The target is an anti-anti-sigma factor from Pseudonocardia sp. MH-G8.

Target sequence: MSSTHVGDAVVVSLTGVVDMLTAPRLLPAVDDCVTDGRCTLLAVDLRQVTFLASAGLVALMDVREFAEGRGLPFRVVTGDNRRVLRPFEITGIGRAVTVCGSMSEALSAPGRSGS

Starting nanobody, numbered sequentially along the chain: QVQLQESGGGLEQPGGSLRLSCATSGVPLSRLFVGWYRQAPGKQRELVATFLGPDFAQYADFVEGRFTISRDNAKNTVYLQMNGLRPEDTAVYYCHALRLKSRRYGYYNYWGQGTQVTVSS

Co-folded model of the target and the binder:
Amino acid sequence: MSSTHVGDAVVVSLTGVVDMLTAPRLLPAVDDCVTDGRCTLLAVDLRQVTFLASAGLVALMDVREFAEGRGLPFRVVTGDNRRVLRPFEITGIGRAVTVCGSMSEALSAPGRSGS
Amino acid sequence: QVQLQESGGGLEQPGGSLRLSCATSGVPLSRLFVGWYRQAPGKQRELVATFLGPDFAQYADFVEGRFTISRDNAKNTVYLQMNGLRPEDTAVYYCHALRLKSRRYGYYNYWGQGTQVTVSS
């Protein structure tokens, strides 16, 4: 898991297995990055995730709630990663978060509602 | 509050089979996200199999179709059927349960004591 700033956006990137052992780190990492600087957009990059378990989905919903409480636009970047898209389809979480096919889509879209 | 108790480990030959069981109590199994993890000597604990939803199981790539997770909500029991065992499957296998908190984000996390699976080389 790594984080970076792209202009006024914070991008948190996950790699590998996102399960009970790794998912609990996500919200604290997001909180640290957003609190440390001025942020107008939060993106979580899941393109390099190889396994997304229930704990990972819970962590993403926690991040969404965190972002909503701050009026911070929140995007999830999946690309065509079936290891993420399949869990999203099964659980319906893809309708609860803004899913982007690319990082450029996530960073260039307006910070408002929509898909 | 949630208690997990594994059983069914033991010594097997390569290519053999074992069935692990995890008895759950304290909360109905239907309200838990459950799975199996393992920890080999000198390695970090790793996910083996988990339920994503009531009828959908996920498996780590190394399982390669050899293991099957299942559950019996009426018996509050989770199972791991392990076939085609290999020496690299030797590890302590842990039952895991995740329970969502009712009034805020986050979850409670529960682990069993583990059961040893040993596959001779």

All structures and binding outcomes here are computed predictions, and none has been measured.

## Design 1: L52F and L98R

The binder's Leu52, in CDR2, packs against target Ser54, Pro87, Ile90 and Thr91, while its Leu98, in CDR3, touches target Ala55. The L52F/L98R variant shows far poorer predicted binding than the starting nanobody, which remains the running best. No reliable bound structure emerges. Crowding by the ring or burial of the charge could be responsible, but this pair cannot separate them.

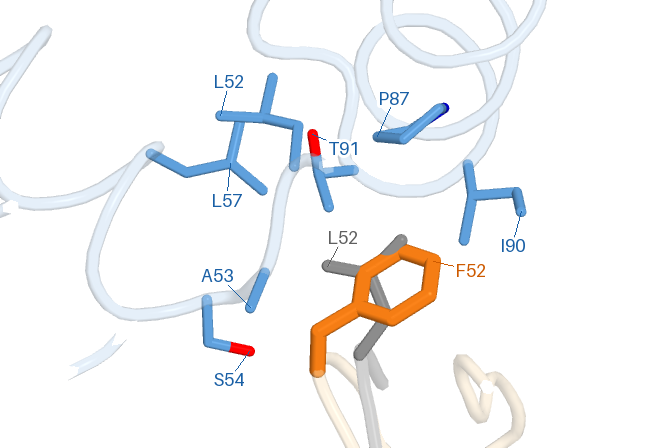
L52F overlaid on the earlier pose near target Ser54, Pro87, Ile90 and Thr91, with the old side chain gray, the new one orange and target residues blue. Each close-up shows one of several predicted models, with close polar atoms joined by dashes; the discussion ignores those that don't recur across predictions.

## Design 2: L98I and Y107R

Both mutations are in CDR3, where Leu98 touches target Ala55 and Tyr107 lies against target Met20 and Val58. Their effect on predicted binding is negative. Ile98 still reaches Ala55, but Arg107 finds no stable partner. Binder Leu100 also loses target Val58, and binder Tyr105 loses target Asp62 and Glu65, suggesting that the loop has shifted.

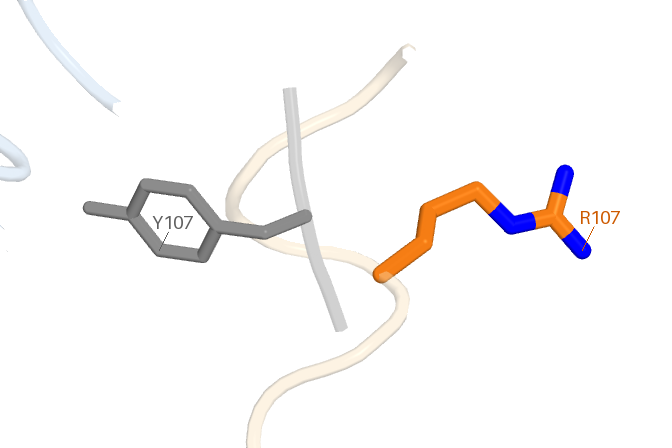
Y107R, with the old binder overlaid on the new pose and no target residue near enough to draw.

## Design 3: L100I

Leu100 in CDR3 rests on target Val58. In the prediction, L100I neither helps nor hurts binding appreciably, and it is not kept. Isoleucine makes the same contact, so this spot seems to accept either hydrophobic shape.

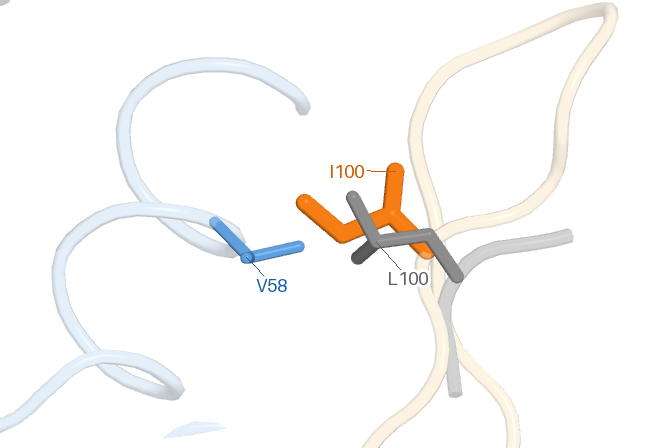
L100I beside target Val58.

## Design 4: L52F

This time binder Leu52 changes alone, in its niche among target Ser54, Pro87, Ile90 and Thr91. The L52F variant shows much poorer predicted binding and cannot be placed confidently on the target. This mutation is therefore enough to account for design 1, probably because a rigid ring fits badly where leucine sits.

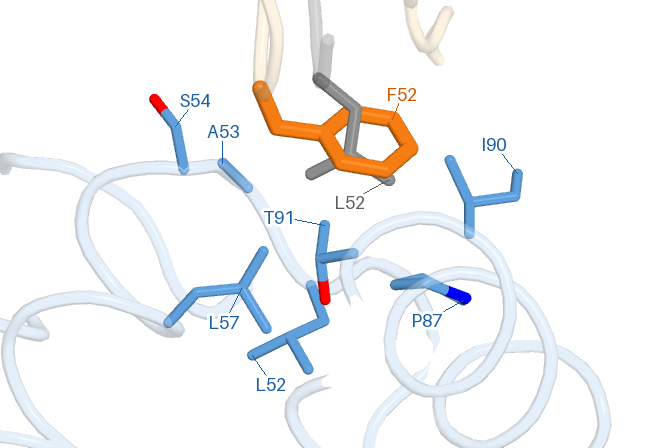
L52F with target Ser54, Leu57, Pro87, Ile90 and Thr91.

## Design 5: L52I and Y105R

Binder Leu52 becomes its isomer, and CDR3's Tyr105, which covers target Leu27, Asp62 and Glu65, becomes arginine. The modelled effect on binding is negative. Ile52 packs only against target Ala53 and Pro87, and binder Gln58 loses its hydrogen bond to the backbone of the target's own Leu52. Arg105 merely grazes the old partners and Phe66, despite the nearby acidic groups. Looser packing at either position could explain the loss.

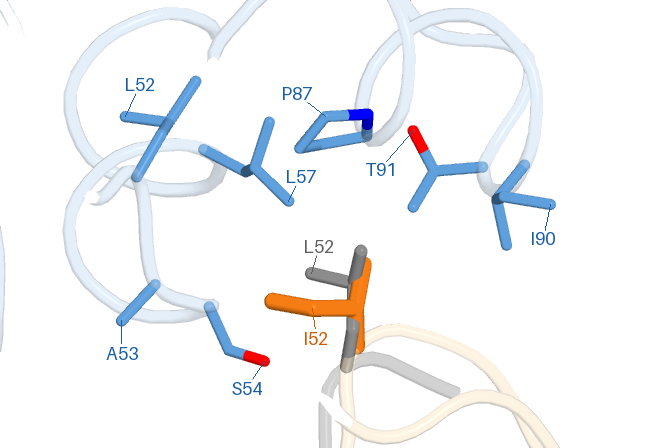
L52I with target Ala53, Ser54, Pro87, Ile90 and Thr91.

## Design 6: Y59N

Tyr59 in CDR2 only brushes target Phe51. Y59N leaves computed binding about where it was and is not adopted. Asparagine brushes the same residue, so the tyrosine ring probably contributes little.

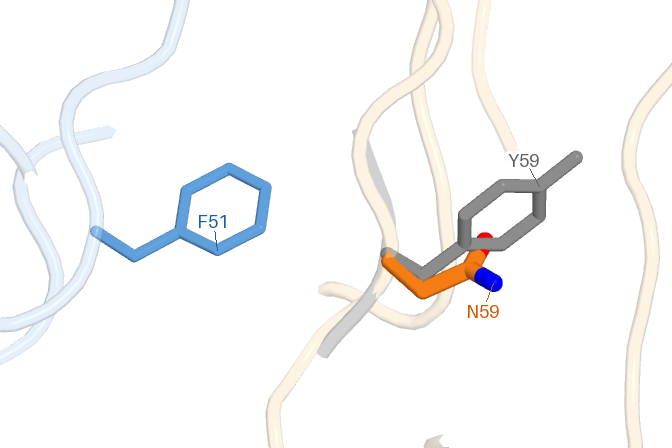
Y59N near target Phe51.

## Design 7: L52I and L100I

Two binder leucines become isoleucines: Leu52, beside target Pro87, Ile90 and Thr91, and Leu100, on target Val58. This variant shows far poorer predicted binding, with no dependable pose. Since L100I was neutral alone, suspicion falls on L52I, whose branch close to the backbone may fit badly. The mutations could also interact.

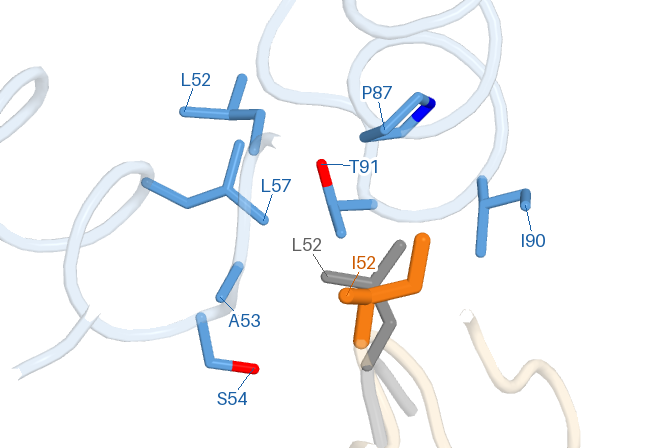
L52I among target Ser54, Leu57, Pro87, Ile90 and Thr91.

## Design 8: G53T and R99Q

Neither Gly53 in CDR2 nor Arg99 in CDR3 has a steady contact with the target. The effect of the pair on predicted binding is positive, making this the running best. Thr53 lightly touches target Ile90 and Thr91, while Gln99 stays out of contact. Framework Tyr37 now hydrogen-bonds to target Asp19 instead of the Met20 backbone. Threonine may stiffen CDR2, but these small changes do not clearly explain the gain or assign it to one mutation.

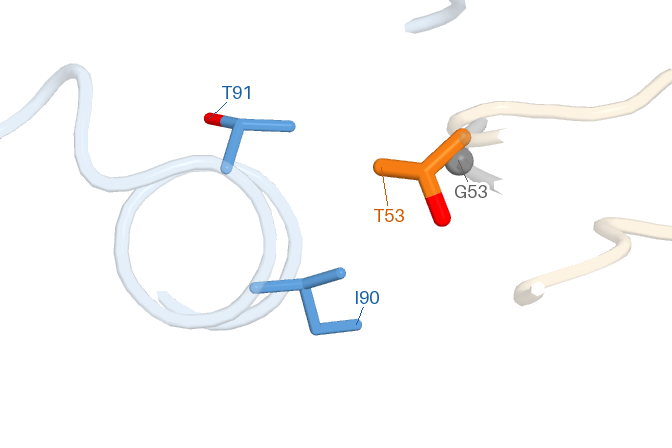
G53T beside target Ile90 and Thr91.

## Design 9: F56D and Y105G

Phe56 in CDR2 packs against target Ile90. Binder Tyr105 now covers target Leu27, Asp62, Glu65 and Phe66, and hydrogen-bonds to the Phe66 backbone. Replacing both is predicted to hurt binding severely, and no convincing complex forms. Losing two aromatic contacts while placing a charge by Ile90 is a plausible cause, though each mutation's share is unknown.

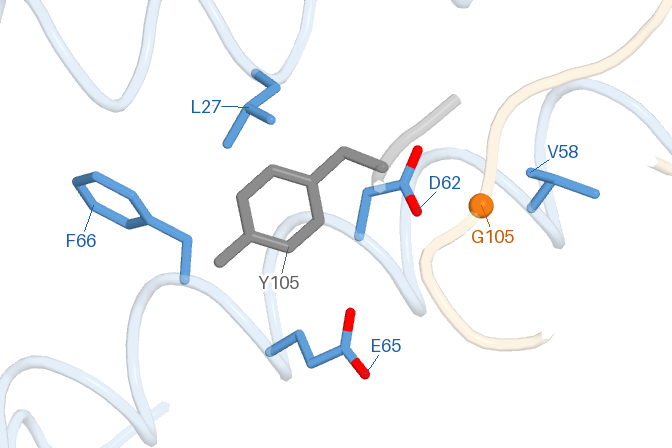
Y105G with target Leu27, Val58, Asp62, Glu65 and Phe66.

## Design 10: L52F and Y107E

In the running best, binder Leu52 packs against target Leu57, Pro87, Ile90 and Thr91, and its backbone hydrogen-bonds to Ser54. Binder Tyr107 touches target Pro24, Ala55 and Val58. The L52F/Y107E variant shows much poorer modelled binding and no trustworthy pose. L52F did this alone earlier, so we learn little about the glutamate.

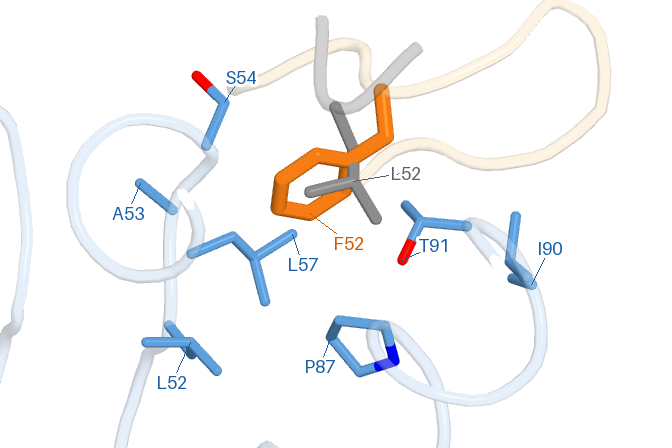
L52F near target Ser54, Leu57, Pro87, Ile90 and Thr91.

## Design 11: Y107F and Y108D

Binder Tyr107 lies on target Pro24, Ala55 and Val58, while its neighbor Tyr108 has no lasting contact. The predicted effect on binding is neutral, and the running best stands. Phe107 keeps the same partners and Asp108 stays clear, suggesting that the hydroxyl at 107 and the ring at 108 are both dispensable.

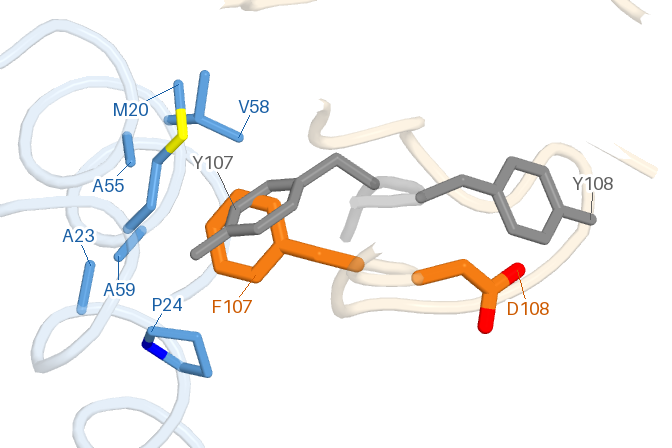
Y107F and Y108D, with target Met20, Pro24, Ala55 and Val58.

## Design 12: T50N and G106A

Thr50 in CDR2 packs against target Phe51, and the backbone of CDR3's Gly106 hydrogen-bonds to target Asp62. Together, the mutations neither help nor hurt computed binding much, and they are dropped. Asn50 only skims target Ala53 and Ser54, and Ala106 loses the hydrogen bond. Other contacts may compensate: binder Arg45 gains target Leu21, binder Tyr107 gains target Met20, and binder Tyr37 switches from Asp19 back to the Met20 backbone.

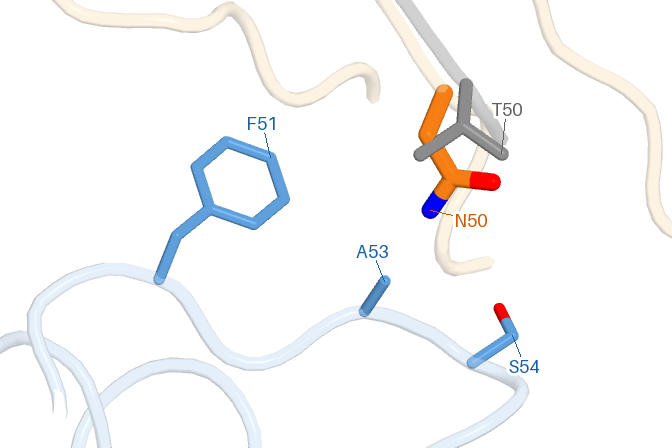
T50N with target Phe51, Ala53 and Ser54.

## Design 13: S102T and Y107T

In CDR3, Ser102 makes no steady target contact, while Tyr107 rests on target Pro24, Ala55 and Val58. The S102T/Y107T variant shows better predicted binding and becomes the running best, retaining G53T and R99Q. Thr102 remains off the target and Thr107 just grazes Val58. Binder Tyr37 trades its hydrogen bond to target Asp19 for one to the Met20 backbone. The contacts do not explain the gain, but a ring at 107 appears unnecessary.

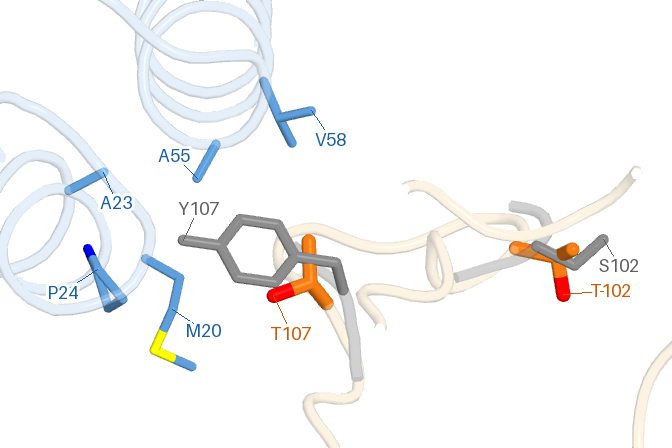
Y107T and S102T, with target Met20, Pro24, Ala55 and Val58.

## Design 14: L52K and Q58Y

Binder Leu52 sits against target Pro87, Ile90 and Thr91. Gln58, also in CDR2, packs on target Phe51 and hydrogen-bonds to the target's Leu52 backbone. The effect on predicted binding is strongly negative, leaving the pose uncertain. Lysine would bring a charge into a largely nonpolar niche, and tyrosine would remove glutamine's amide, so either could be costly.

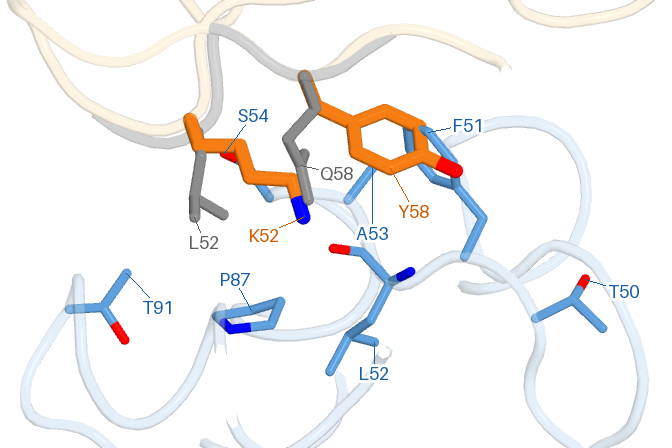
L52K and Q58Y overlaid on the earlier pose, with target Phe51, Leu52, Pro87 and Thr91.

## Design 15: Q58Y and G106A

Binder Gln58 hydrogen-bonds to the target's Leu52 backbone beside Phe51, and binder Gly106 to target Asp62. In the model, this pair hurts binding badly and yields no credible complex. G106A was tolerated alongside T50N, which makes Q58Y the likelier cause, perhaps because the ring cannot reproduce the amide's hydrogen bond.

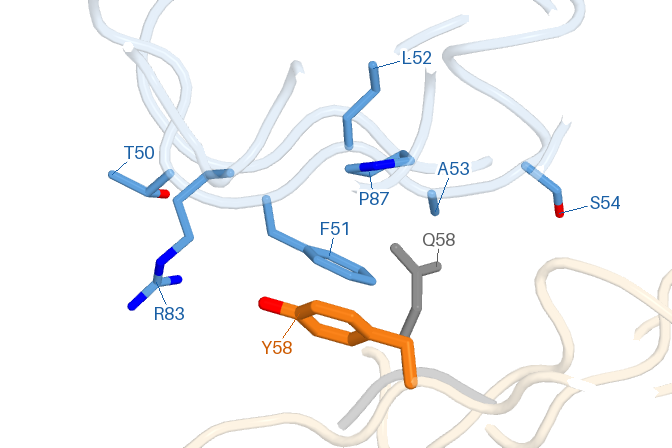
Q58Y near target Phe51, Leu52, Arg83 and Pro87.

## Design 16: N109D

Asn109 in CDR3 packs against target Met20. The N109D variant shows poorer predicted binding. Aspartate keeps that contact, but binder Thr50 loses target Phe51, and binder Tyr105 loses both its packing and its hydrogen bond with target Phe66. As the shape hardly changes, the likely problem is a negative charge beside the nonpolar methionine.

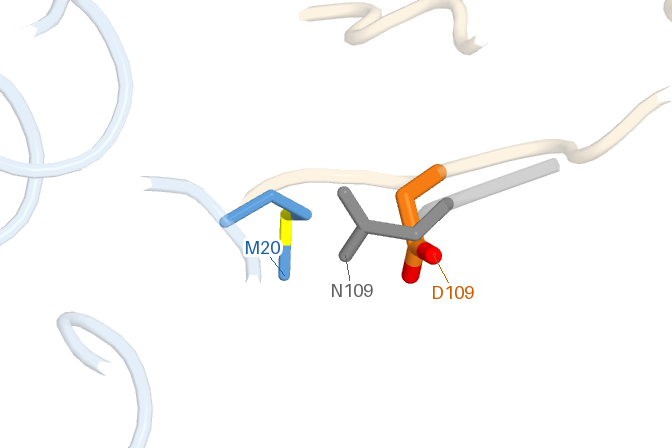
N109D beside target Met20.

## Design 17: L52Y and Y59H

Binder Leu52 packs on target Pro87, Ile90 and Thr91, with a backbone hydrogen bond to Ser54, while binder Tyr59 brushes target Phe51. The computed effect on binding is strongly negative. Tyr52 touches target Leu52, Ala53, Ser54, Leu57 and Pro87, but abandons Ile90 and Thr91. It hydrogen-bonds to the target's Leu52 backbone, and binder Gln58 loses its own bond there. His59 remains peripheral, so the ring at 52 probably disrupts the fit, despite its new contacts.

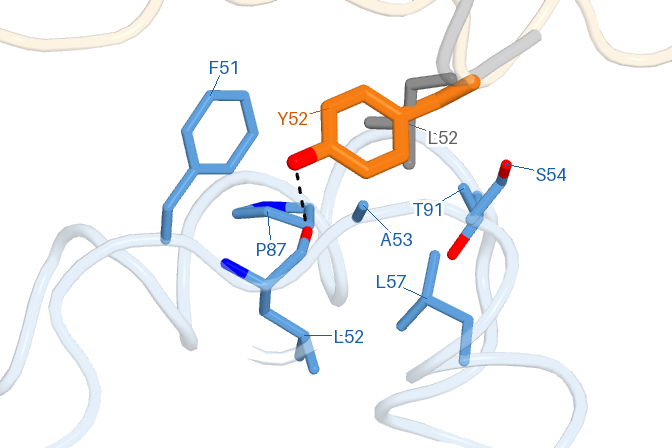
L52Y with target Leu52, Ala53, Ser54, Leu57, Pro87 and Thr91.

## Design 18: L52Q and N109L

These mutations replace binder Leu52, against target Pro87, Ile90 and Thr91, and binder Asn109, against target Met20. They are predicted to hurt binding greatly, and no reliable pose is found. A polar amide probably suits the leucine's niche poorly, which leaves the effect of N109L unresolved.

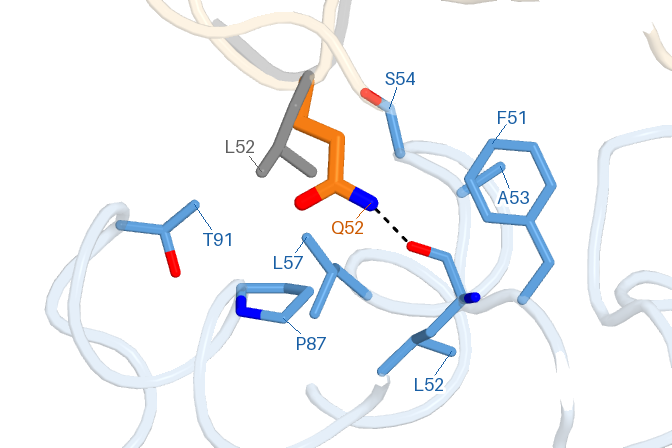
L52Q among target Ser54, Leu57, Pro87 and Thr91.

## Design 19: L98F

Binder Leu98 touches only target Ala55. The L98F variant shows better predicted binding and becomes the running best. Phe98 reaches target Met20, Ser54, Ala55 and Val58, apparently filling space that leucine left open. CDR2 adjusts too: its Thr50 leaves target Phe51, and its Phe51 and Leu52 lose backbone hydrogen bonds to target Ser54, although Leu52 now packs against that serine. The broader hydrophobic contact seems to outweigh those losses.

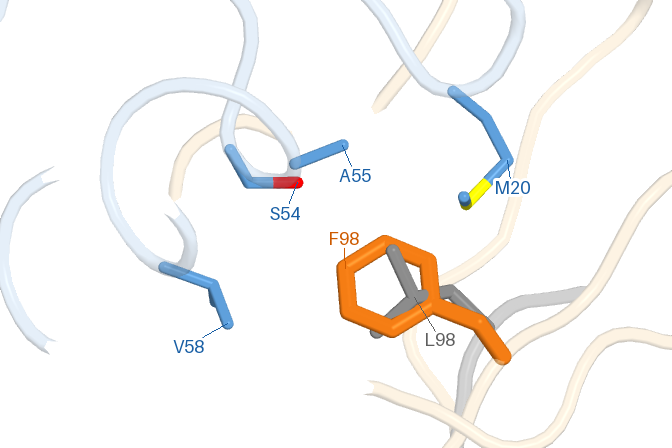
L98F with target Met20, Ser54, Ala55 and Val58.

## What this target wants

The best design overall carries G53T, L98F, R99Q, S102T and Y107T. It is predicted to bind far better than the starting nanobody, with a confidently modelled interface.

Final sequence: QVQLQESGGGLEQPGGSLRLSCATSGVPLSRLFVGWYRQAPGKQRELVATFLTPDFAQYADFVEGRFTISRDNAKNTVYLQMNGLRPEDTAVYYCHAFQLKTRRYGTYNYWGQGTQVTVSS

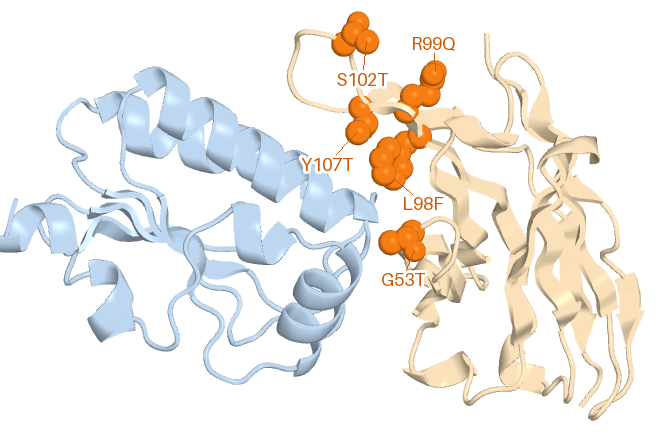
The final complex, with the target pale blue, the binder pale orange and the mutated side chains as orange spheres.

In CDR2, the predictions favor leucine at 52, against target Ser54, Pro87, Ile90 and Thr91. Every design replacing it fares worse, although only phenylalanine was tried alone. They also favor keeping Gln58 for its hydrogen bond to the target backbone, and Phe56 against target Arg86 and Ile90.

In CDR3, they favor phenylalanine at 98, spanning target Met20 to Val58, and either leucine or isoleucine at 100. Tyr105 is best kept over target Leu27, Asp62, Glu65 and Phe66, though it was only changed in pairs. Position 107 can be a small threonine, and 109 prefers neutral asparagine to aspartate.

The remaining contacts were never mutated, so their preferences are untested. Binder Tyr37, Arg45, Leu47, His96 and Trp111 surround the target's loop residues Asp19, Met20, Leu21 and Phe51. Binder Phe33 touches target Ser54, and binder Asp61 forms a salt bridge with target Arg83.

Overall, the predictions favor adding bulk where there is room, as at 98, and avoiding rings at 52 and 58, other substitutes for the binder's Leu52, and a negative charge at 109 beside target Met20.